The target is dynein light chain from Digenea.

Target sequence: MDRSYGRALRSMNDRVNTCIVKCVDMSEEMQQEAIAVSTTALQEYNIEKDIAKYIKKEFDKQYGPPWHCIVGRNYGSYVTHEVNHFIYFYSGQTAILLFRSG

Starting binder: ELRPTWINPFSSGNAEVSYVSDDNTYTIRQQRLPGGRIRVEATDDNGRTASRTVDISDLRPHRLDLDNLKIFIIKDKDDSRPRVRVFAIRLDQ

Predicted starting complex, target first:
């Protein structure tokens, strides 16, 4: 049994996108959109900077600026965000932090 | 209304992140160095950089500023291993 990280073998359908939400203060609808936009960004771009730009710009467009996006690995953070406008999740080994603060 | 939120875990190892805001795009690196030190470096889109090297055993907070970005270097008093955190806080709030 894989006891540490939930890395059990997955079906072919699941191995492209492993998404684990770690912390959220966001409507269910917006949460699902954040995951969808991020999945698209990860498919289209290999550079973390480009991934973060895509996600930030899409959320500015859909929900109004100013959004902030942090993409990377092995980081901790402390941010101040607007209520109901924050999500932190992993897609594979990539940690994505997305929040509105302005 | 604004809400502060922490994201764990803390890490004293190497890290690299990209942070995108309206004003700038930053690359932030944390690098473990010999002798129990950590280097934190930020670079913006214009090639400007700021960096700071801190001793992991020095538990006093430190700060690194670049453009409108403040990065707080905080070593946790957690009992067995000081940890370094990198924060992104927008200054013009």
């Amino acid at each position: 049994m894989d006891r540490s990280y939930g890395r059990a073998l997955r079906s072919m359908n699941d191995r492209v996108n492993t998404c684990i939400v770690k912390c959220v203060d966001m409507s269910e609808e917006m949460q699902q959109e954040a995951i969808a936009v991020s999945t698209t960004a990860l498919q289209e771009y290999n550079i973390e900077k480009d991934i973060a730009k895509y996600i930030k710009k899409e959320f500015d467009k859909q929900y109004g600026p100013p959004w902030h996006c942090i993409v990377g690995r092995n980081y901790g953070s402390y941010v101040t965000h607007e209520v109901n406008h924050f999500i932190y999740f992993y897609s594979g080994q990539t940690a994505i932090l997305l929040f509105r603060s302005g | 209304e604004l809400r502060p939120t922490w994201i764990n875990p803390f890490s004293s190892g190497n890290a690299e992140v990209s942070y995108v805001s309206d004003d700038n795009t930053y690359t932030i690196r944390q690098q473990r160095l010999p002798g129990g030190r950590i280097r934190v470096e930020a670079t913006d889109d214009n090639g400007r950089t700021a960096s700071r090297t801190v001793d992991i055993s020095d538990l006093r907070p430190h700060r690194l500023d670049l453009d409108n970005l403040k990065i707080f270097i905080i070593k946790d008093k957690d009992d067995s291993r000081p940890r370094v955190r990198v924060f992104a806080i927008r200054l013009d709030q």

Every structure here is computed, and every effect on binding reflects how a prediction model judges the interface, not a measurement.

The first candidate makes the edits E1I, V20S and T25E in the starting binder, our current lead. According to the prediction, it binds worse. Binder Val20 sits in strand 2, against the target's Ala52, Lys53 and Lys56. Serine keeps the backbone hydrogen bond to target Cys69 but loses Lys53, and may be too small and polar for this patch. The new Glu25 does reach that lysine, while Ile1 retains only its backbone bond to target Val83. Any of these edits could contribute.

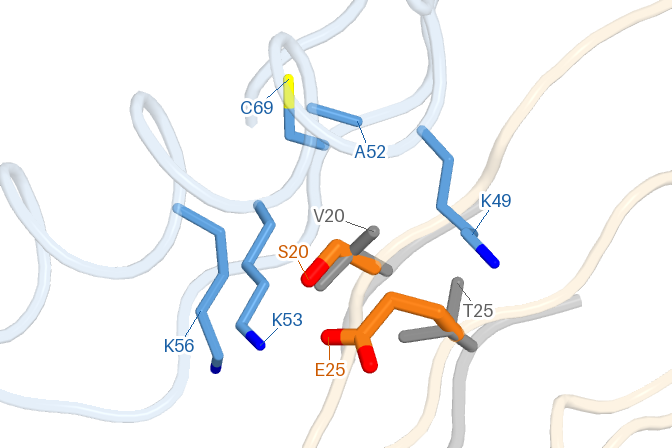
V20S and T25E near target Lys49, Ala52, Lys53 and Lys56, with old side chains in gray, new ones in orange and target residues in blue. Dashes in these pictures mark polar contacts in a single prediction; the description keeps to bonds found in a majority of the models.

Next come F87V and R90M, both in binder strand 8. Predicted affinity is reduced. Phe87 rests against target Tyr78, and valine touches both Tyr78 and Ser77, while methionine gives up Arg90's faint contacts with target His68 and Ser101. Those changes explain little, but binder Glu16 also loses its backbone bond to target Arg73, which may matter more.

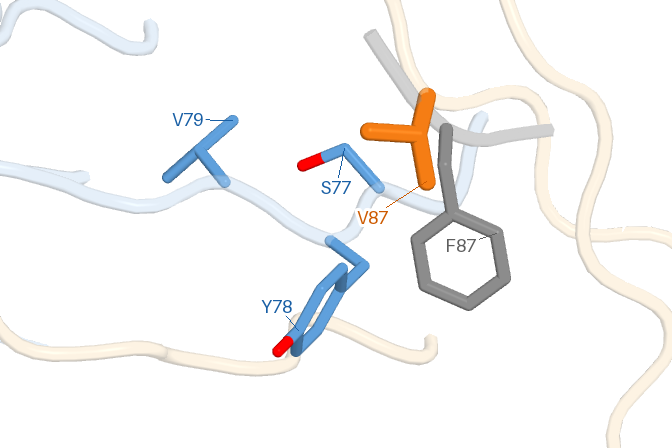
F87V beside target Ser77, Tyr78 and Val79.

With V20F, R90Y and Q93N, the binder is expected to show a large loss in affinity relative to the current lead. The model cannot place it reliably, so there are no new contacts to read. Binder Arg90 and Gln93 only graze the target, whereas Val20 fits against a target helix. A phenyl ring may simply be too big there.

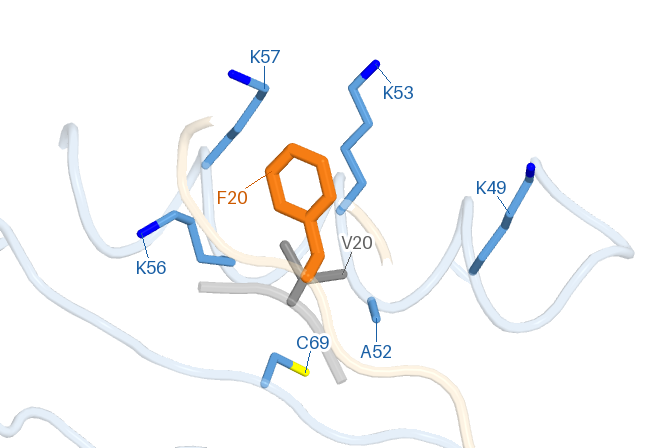
V20F among target Ala52, Lys53, Lys56 and Cys69.

The following candidate pairs S11T with V17L, and the prediction has it binding better than the current lead. In binder strand 2, Val17 touches target Ile70, Gly72 and Tyr75. Leucine lets go of Gly72 but keeps the hydrophobic partners, which its longer side chain may fit better. Loop residue Thr11 brushes target Asn74, where serine made no lasting contact. The credit can't be split, and both edits carry forward as the current lead.

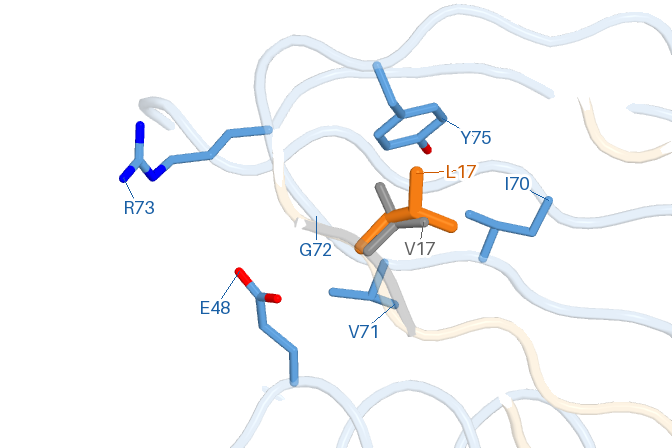
V17L with target Ile70, Gly72 and Tyr75.

Predicted affinity after T5S and A88S: sharply reduced. In binder strand 1, serine keeps Thr5's backbone bond to target Val79 and its contact with Phe86, but drops the hydrogen bond to His81. In strand 8, Ala88 lightly touches target Ile70 and the Ser77 to Val79 stretch, and serine loses that. Binder Ile7 also leaves target Phe86. This candidate alone can't tell us which edit is costly.

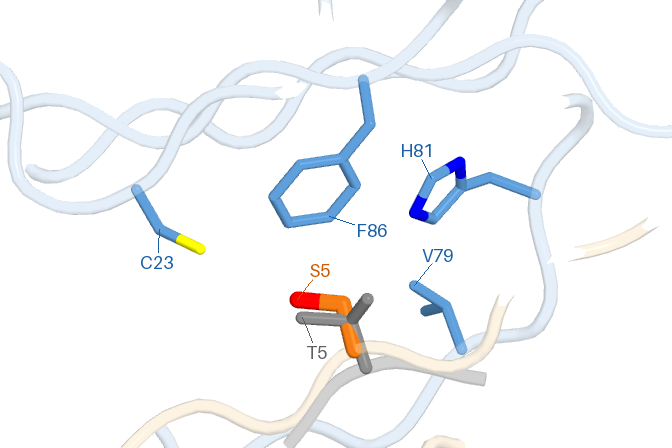
T5S next to target Val79, His81 and Phe86.

After the loop edits N8P, F10P and N46D, the model expects much weaker binding than the current lead's. None of the original residues has a stable target contact. Pro8 now skims target Gly76 and Pro10 meets Asn74 and Tyr75, but binder Pro9 loses Tyr75. Asp46 stays off the interface. Three consecutive prolines may stiffen the loop into a shape that suits the target poorly.

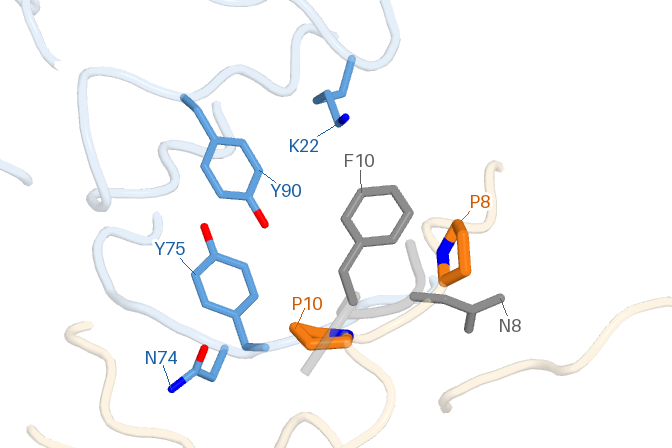
F10P and N8P near target Lys22, Asn74, Tyr75 and Tyr90.

According to the prediction, the E1M and T25Q variant binds far worse than the current lead. Locally, little changes: binder Met1 still holds target Val83, and Gln25 still lies against target Lys49. The binder as a whole shifts, though, and its Pro9 comes away from target Tyr75 and Gly76. The contacts at the edited positions don't explain why.

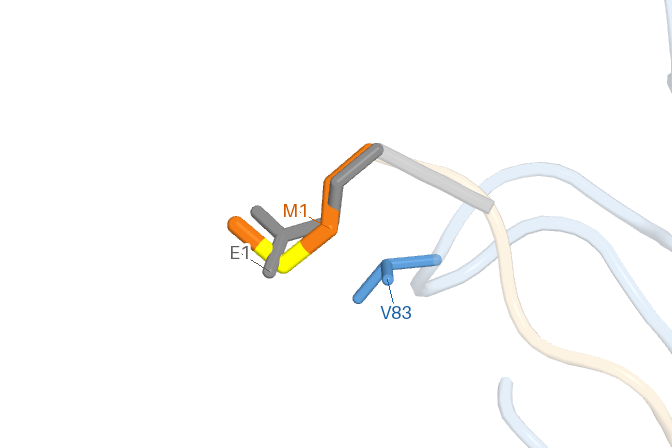
E1M beside target Val83.

Next are E1Q, P4Y and E16D. Computed affinity falls steeply, with no dependable binding arrangement. In the current lead, binder Glu1 and Pro4 meet target Val83 and Tyr78, respectively, and Glu16 bonds to the backbone of target Arg73. Aspartate keeps the negative charge that sits near target Glu48 and is a poorer strand former, while tyrosine needs much more room than proline. Either could disturb the strand pairing.

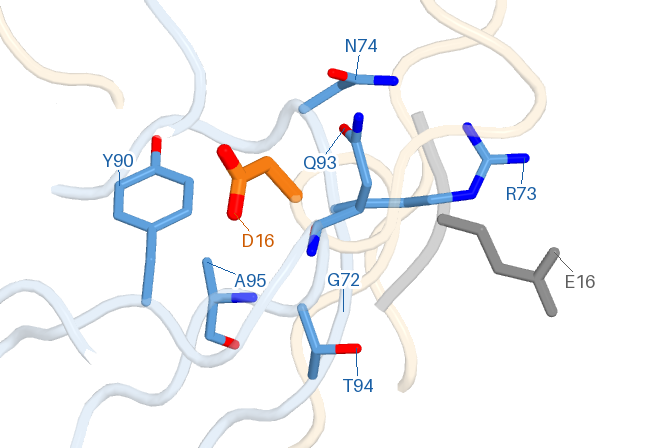
E16D near target Gly72, Arg73 and Asn74, with the variant overlaid on the earlier design's pose.

With E16I, L17D and D22K, expect a large predicted loss in affinity. Again the model finds no convincing placement. The edits remove binder acids close to target Glu48 and Asp60, which sounds helpful, but Asp22 also forms a salt bridge with target Lys56, and lysine would turn that into repulsion. L17D puts a charge against the target's hydrophobic Ile70 and Tyr75, another plausible cost.

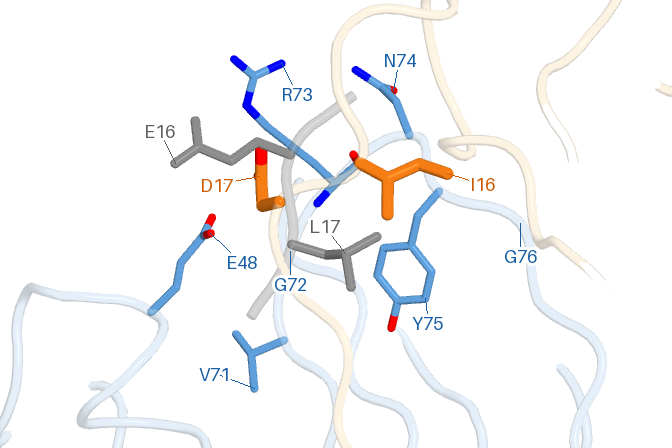
E16I and L17D near target Glu48, Arg73 and Tyr75, with the variant laid over the earlier design's pose.

The candidate with I7H, S21I and F87Y is modelled as binding far worse than the current lead, and its position on the target is uncertain. Binder Ile7 nestles against target Phe86 and Tyr88, an oily site that probably suits polar histidine less well. Binder Ser21 is only marginally involved, near target His68, while tyrosine at 87 adds a hydroxyl to a ring lying against target Ser77 and Tyr78.

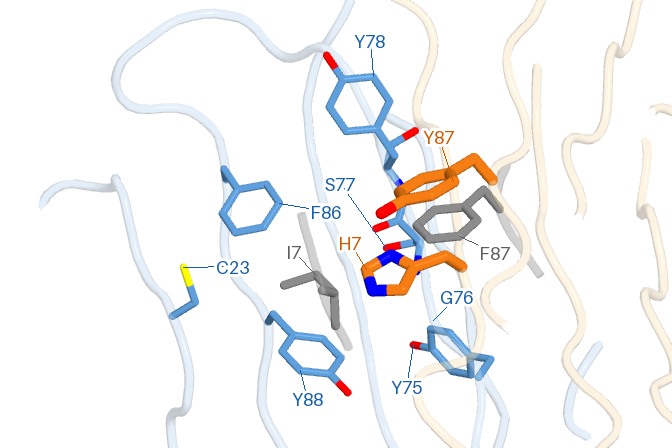
I7H and F87Y with target Ser77, Tyr78, Phe86 and Tyr88, the variant superimposed on the earlier design's pose.

Predicted affinity after S18Y, V20D and A88D: greatly reduced. No trustworthy complex emerges. Binder Ser18 tucks against target Glu48 and Lys49 and hydrogen bonds to the Lys49 backbone, a job tyrosine is probably too large for. Asp20 might seem a match for the target's Lys53 and Lys56, but it replaces a nonpolar group that also touches Ala52. Asp88 likewise brings charge toward target Ile70 and Val79.

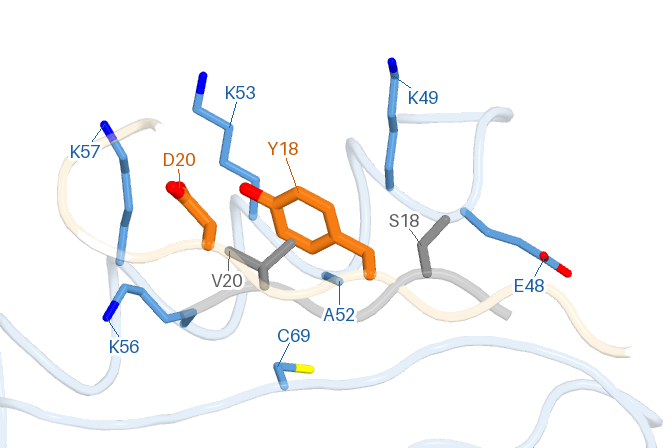
S18Y and V20D among target Glu48, Lys49, Ala52, Lys53 and Lys56.

After P9K, S21E and A88P, the binder is expected to fall well short of the current lead, and the model can't settle on a complex. Binder Pro9 lies against target Asn74, Tyr75 and Gly76, and lysine swaps its compact ring for a flexible, charged chain. Proline at 88 removes a backbone NH within a strand, which usually disrupts a sheet. The role of Glu21, at a lightly engaged loop position, is unclear.

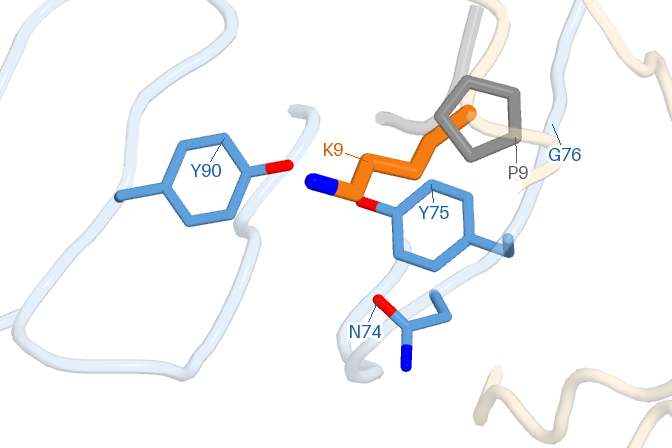
P9K beside target Asn74, Tyr75 and Gly76.

According to the prediction, combining W6F, T11N and F87V weakens binding a great deal. Binder Phe6 still meets target Tyr78 as tryptophan did, but Val87 loses both Ser77 and Tyr78, and Asn11 loses the light touch on target Asn74. Binder Glu16's backbone bond to target Arg73 goes too. Shrinking both aromatics may leave Tyr78 poorly covered.

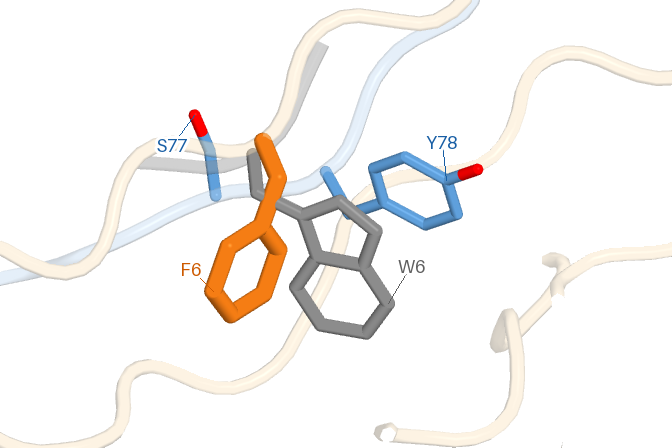
W6F with target Ser77 and Tyr78.

Now P4Y and F87Y appear together. Predicted affinity drops sharply, and the binder has no reliable placement. Binder Pro4 and Phe87 both touch target Tyr78, so enlarging them could crowd it. Each edit has already appeared in a candidate that fared badly, but neither has been tested alone.

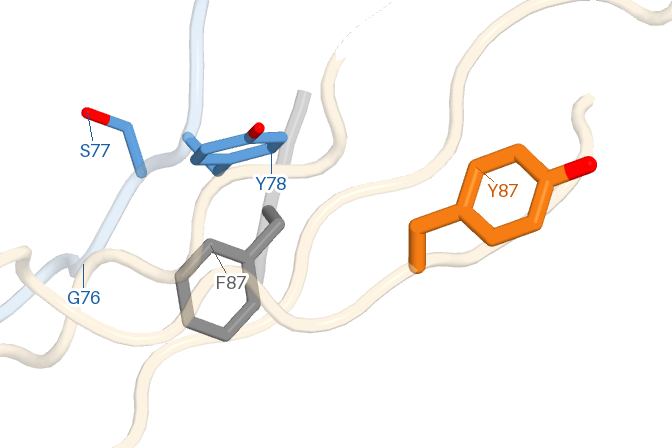
F87Y near target Gly76, Ser77 and Tyr78, with the variant overlaid on the earlier design's pose.

With E1A, R3Q and W6F, the binder is expected to lose affinity relative to the current lead. Binder Arg3 makes a salt bridge to target Asp25 and a backbone bond to His81, and glutamine keeps neither. Ala1 releases target Val83, and Phe6 leaves Tyr78, only brushing Ser77. The start of strand 1 seems to lose its grip, though binder Leu2 picks up target His81.

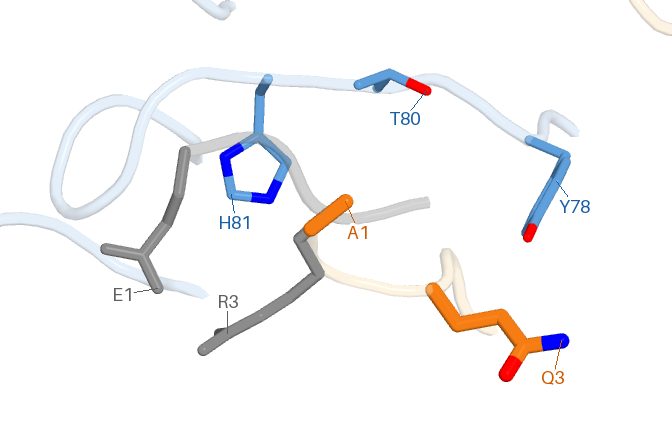
R3Q and E1A near target Tyr78, Thr80 and His81, with the old binder laid onto the new pose.

Another candidate combines T5S, N14D and L17F. The prediction says it binds far better than the current lead. Binder Phe17 keeps leucine's partners, target Ile70 and Tyr75, and its ring plausibly offers them more surface. Loop residue Asp14 preserves the backbone hydrogen bond to target Asn74. Ser5 again lacks the bond to target His81, so that bond is dispensable here, which casts some suspicion on A88S in the earlier pairing. Phe17 is an appealing explanation, but nothing isolates it. All three edits carry forward as the current lead.

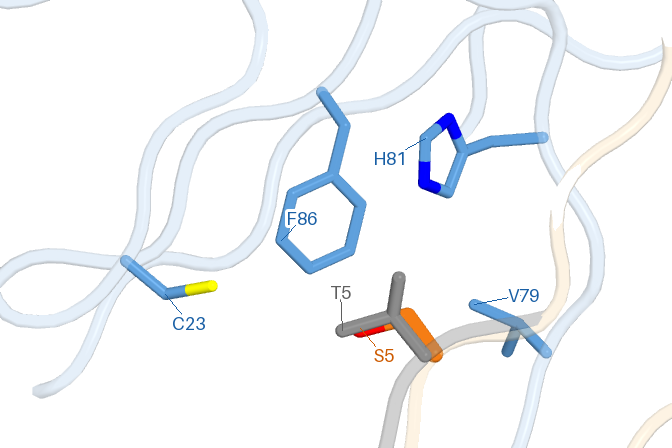
T5S with target Cys23, Val79, His81 and Phe86.

Predicted affinity after T11V, F87Y and I89L: much reduced. In the current lead, binder Thr11 hydrogen bonds to target Asn74, and valine, lacking the hydroxyl, can only touch it. Leu89 loses isoleucine's contact with target Tyr78. Tyr87 extends from target Gly76 to Ser77 and Tyr78, yet that wider reach doesn't compensate. The lost interactions are reasonable suspects, as is F87Y, present in other poor candidates.

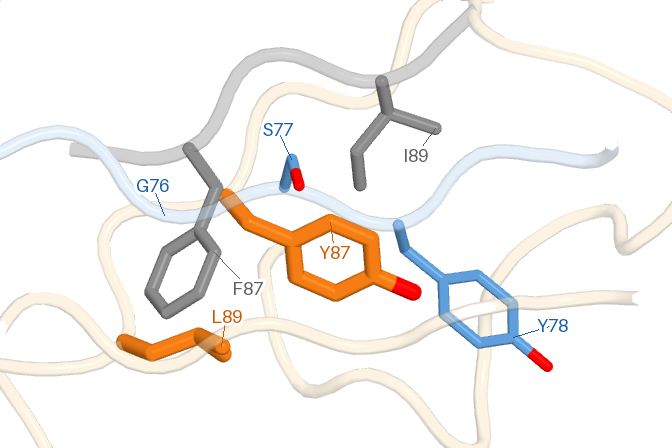
F87Y and I89L beside target Gly76, Ser77 and Tyr78.

After S5V and A15G, the binder is expected to show lower affinity than the current lead. Val5 keeps the backbone bond to target Val79 and the contact with Phe86, and adds packing against Val79 and His81. Gly15, like alanine, only skirts target Arg73 and Asn74. Nearby, however, binder Thr11 loses its hydrogen bond to Asn74, and binder Phe10 leaves target Lys22. Glycine may loosen this loop enough to outweigh the added packing.

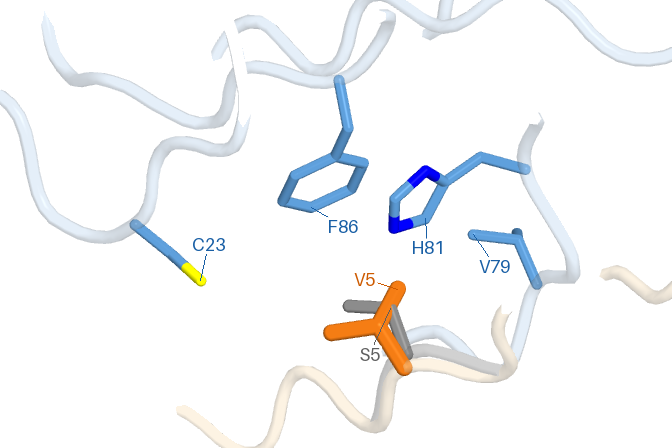
S5V next to target Val79, His81 and Phe86.

The best design overall is the candidate that added T5S, N14D and L17F. Relative to the start it carries T5S, S11T, N14D and V17F, and it is predicted to bind far better, with a confidently modelled interface.

Final binder: ELRPSWINPFTSGDAEFSYVSDDNTYTIRQQRLPGGRIRVEATDDNGRTASRTVDISDLRPHRLDLDNLKIFIIKDKDDSRPRVRVFAIRLDQ

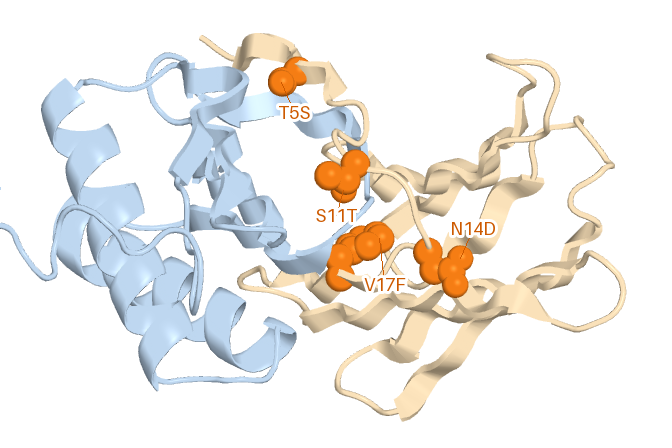
The whole final complex, with the target in pale blue, the binder in pale orange and side chains that differ from the start as orange spheres.

The predictions favor a binder that pairs its backbone with the target's strands. Binder strand 1 runs along target Ser77, Val79 and His81, strand 2 along Cys69, Val71 and Arg73, and strand 8 bonds to Gly76 and Tyr78.

Among side chains, they favor a large hydrophobe at binder position 17, ideally phenylalanine among those tried, facing target Ile70 and Tyr75. Binder Ile7 suits target Phe86 and Tyr88, and Pro4, Trp6 and Ile89 surround target Tyr78, with Phe87 nearby. Against the target helix, the favored residues are a small hydrogen-bonding Ser18 and a compact, nonpolar Val20, while serine suffices at 5. Binder Arg3 and Asp22 supply salt bridges to target Asp25 and Lys56, and the loop holding Pro9, Thr11 and Asp14 engages target Asn74.

The predictions disfavor candidates with charge at binder positions 17, 20 or 88, bulk at 4, 18 or 20, tyrosine or valine at 87, or new proline or glycine in the loop between strands 1 and 2. Since every candidate combines edits, these are patterns across the predictions, and no single substitution's effect is established.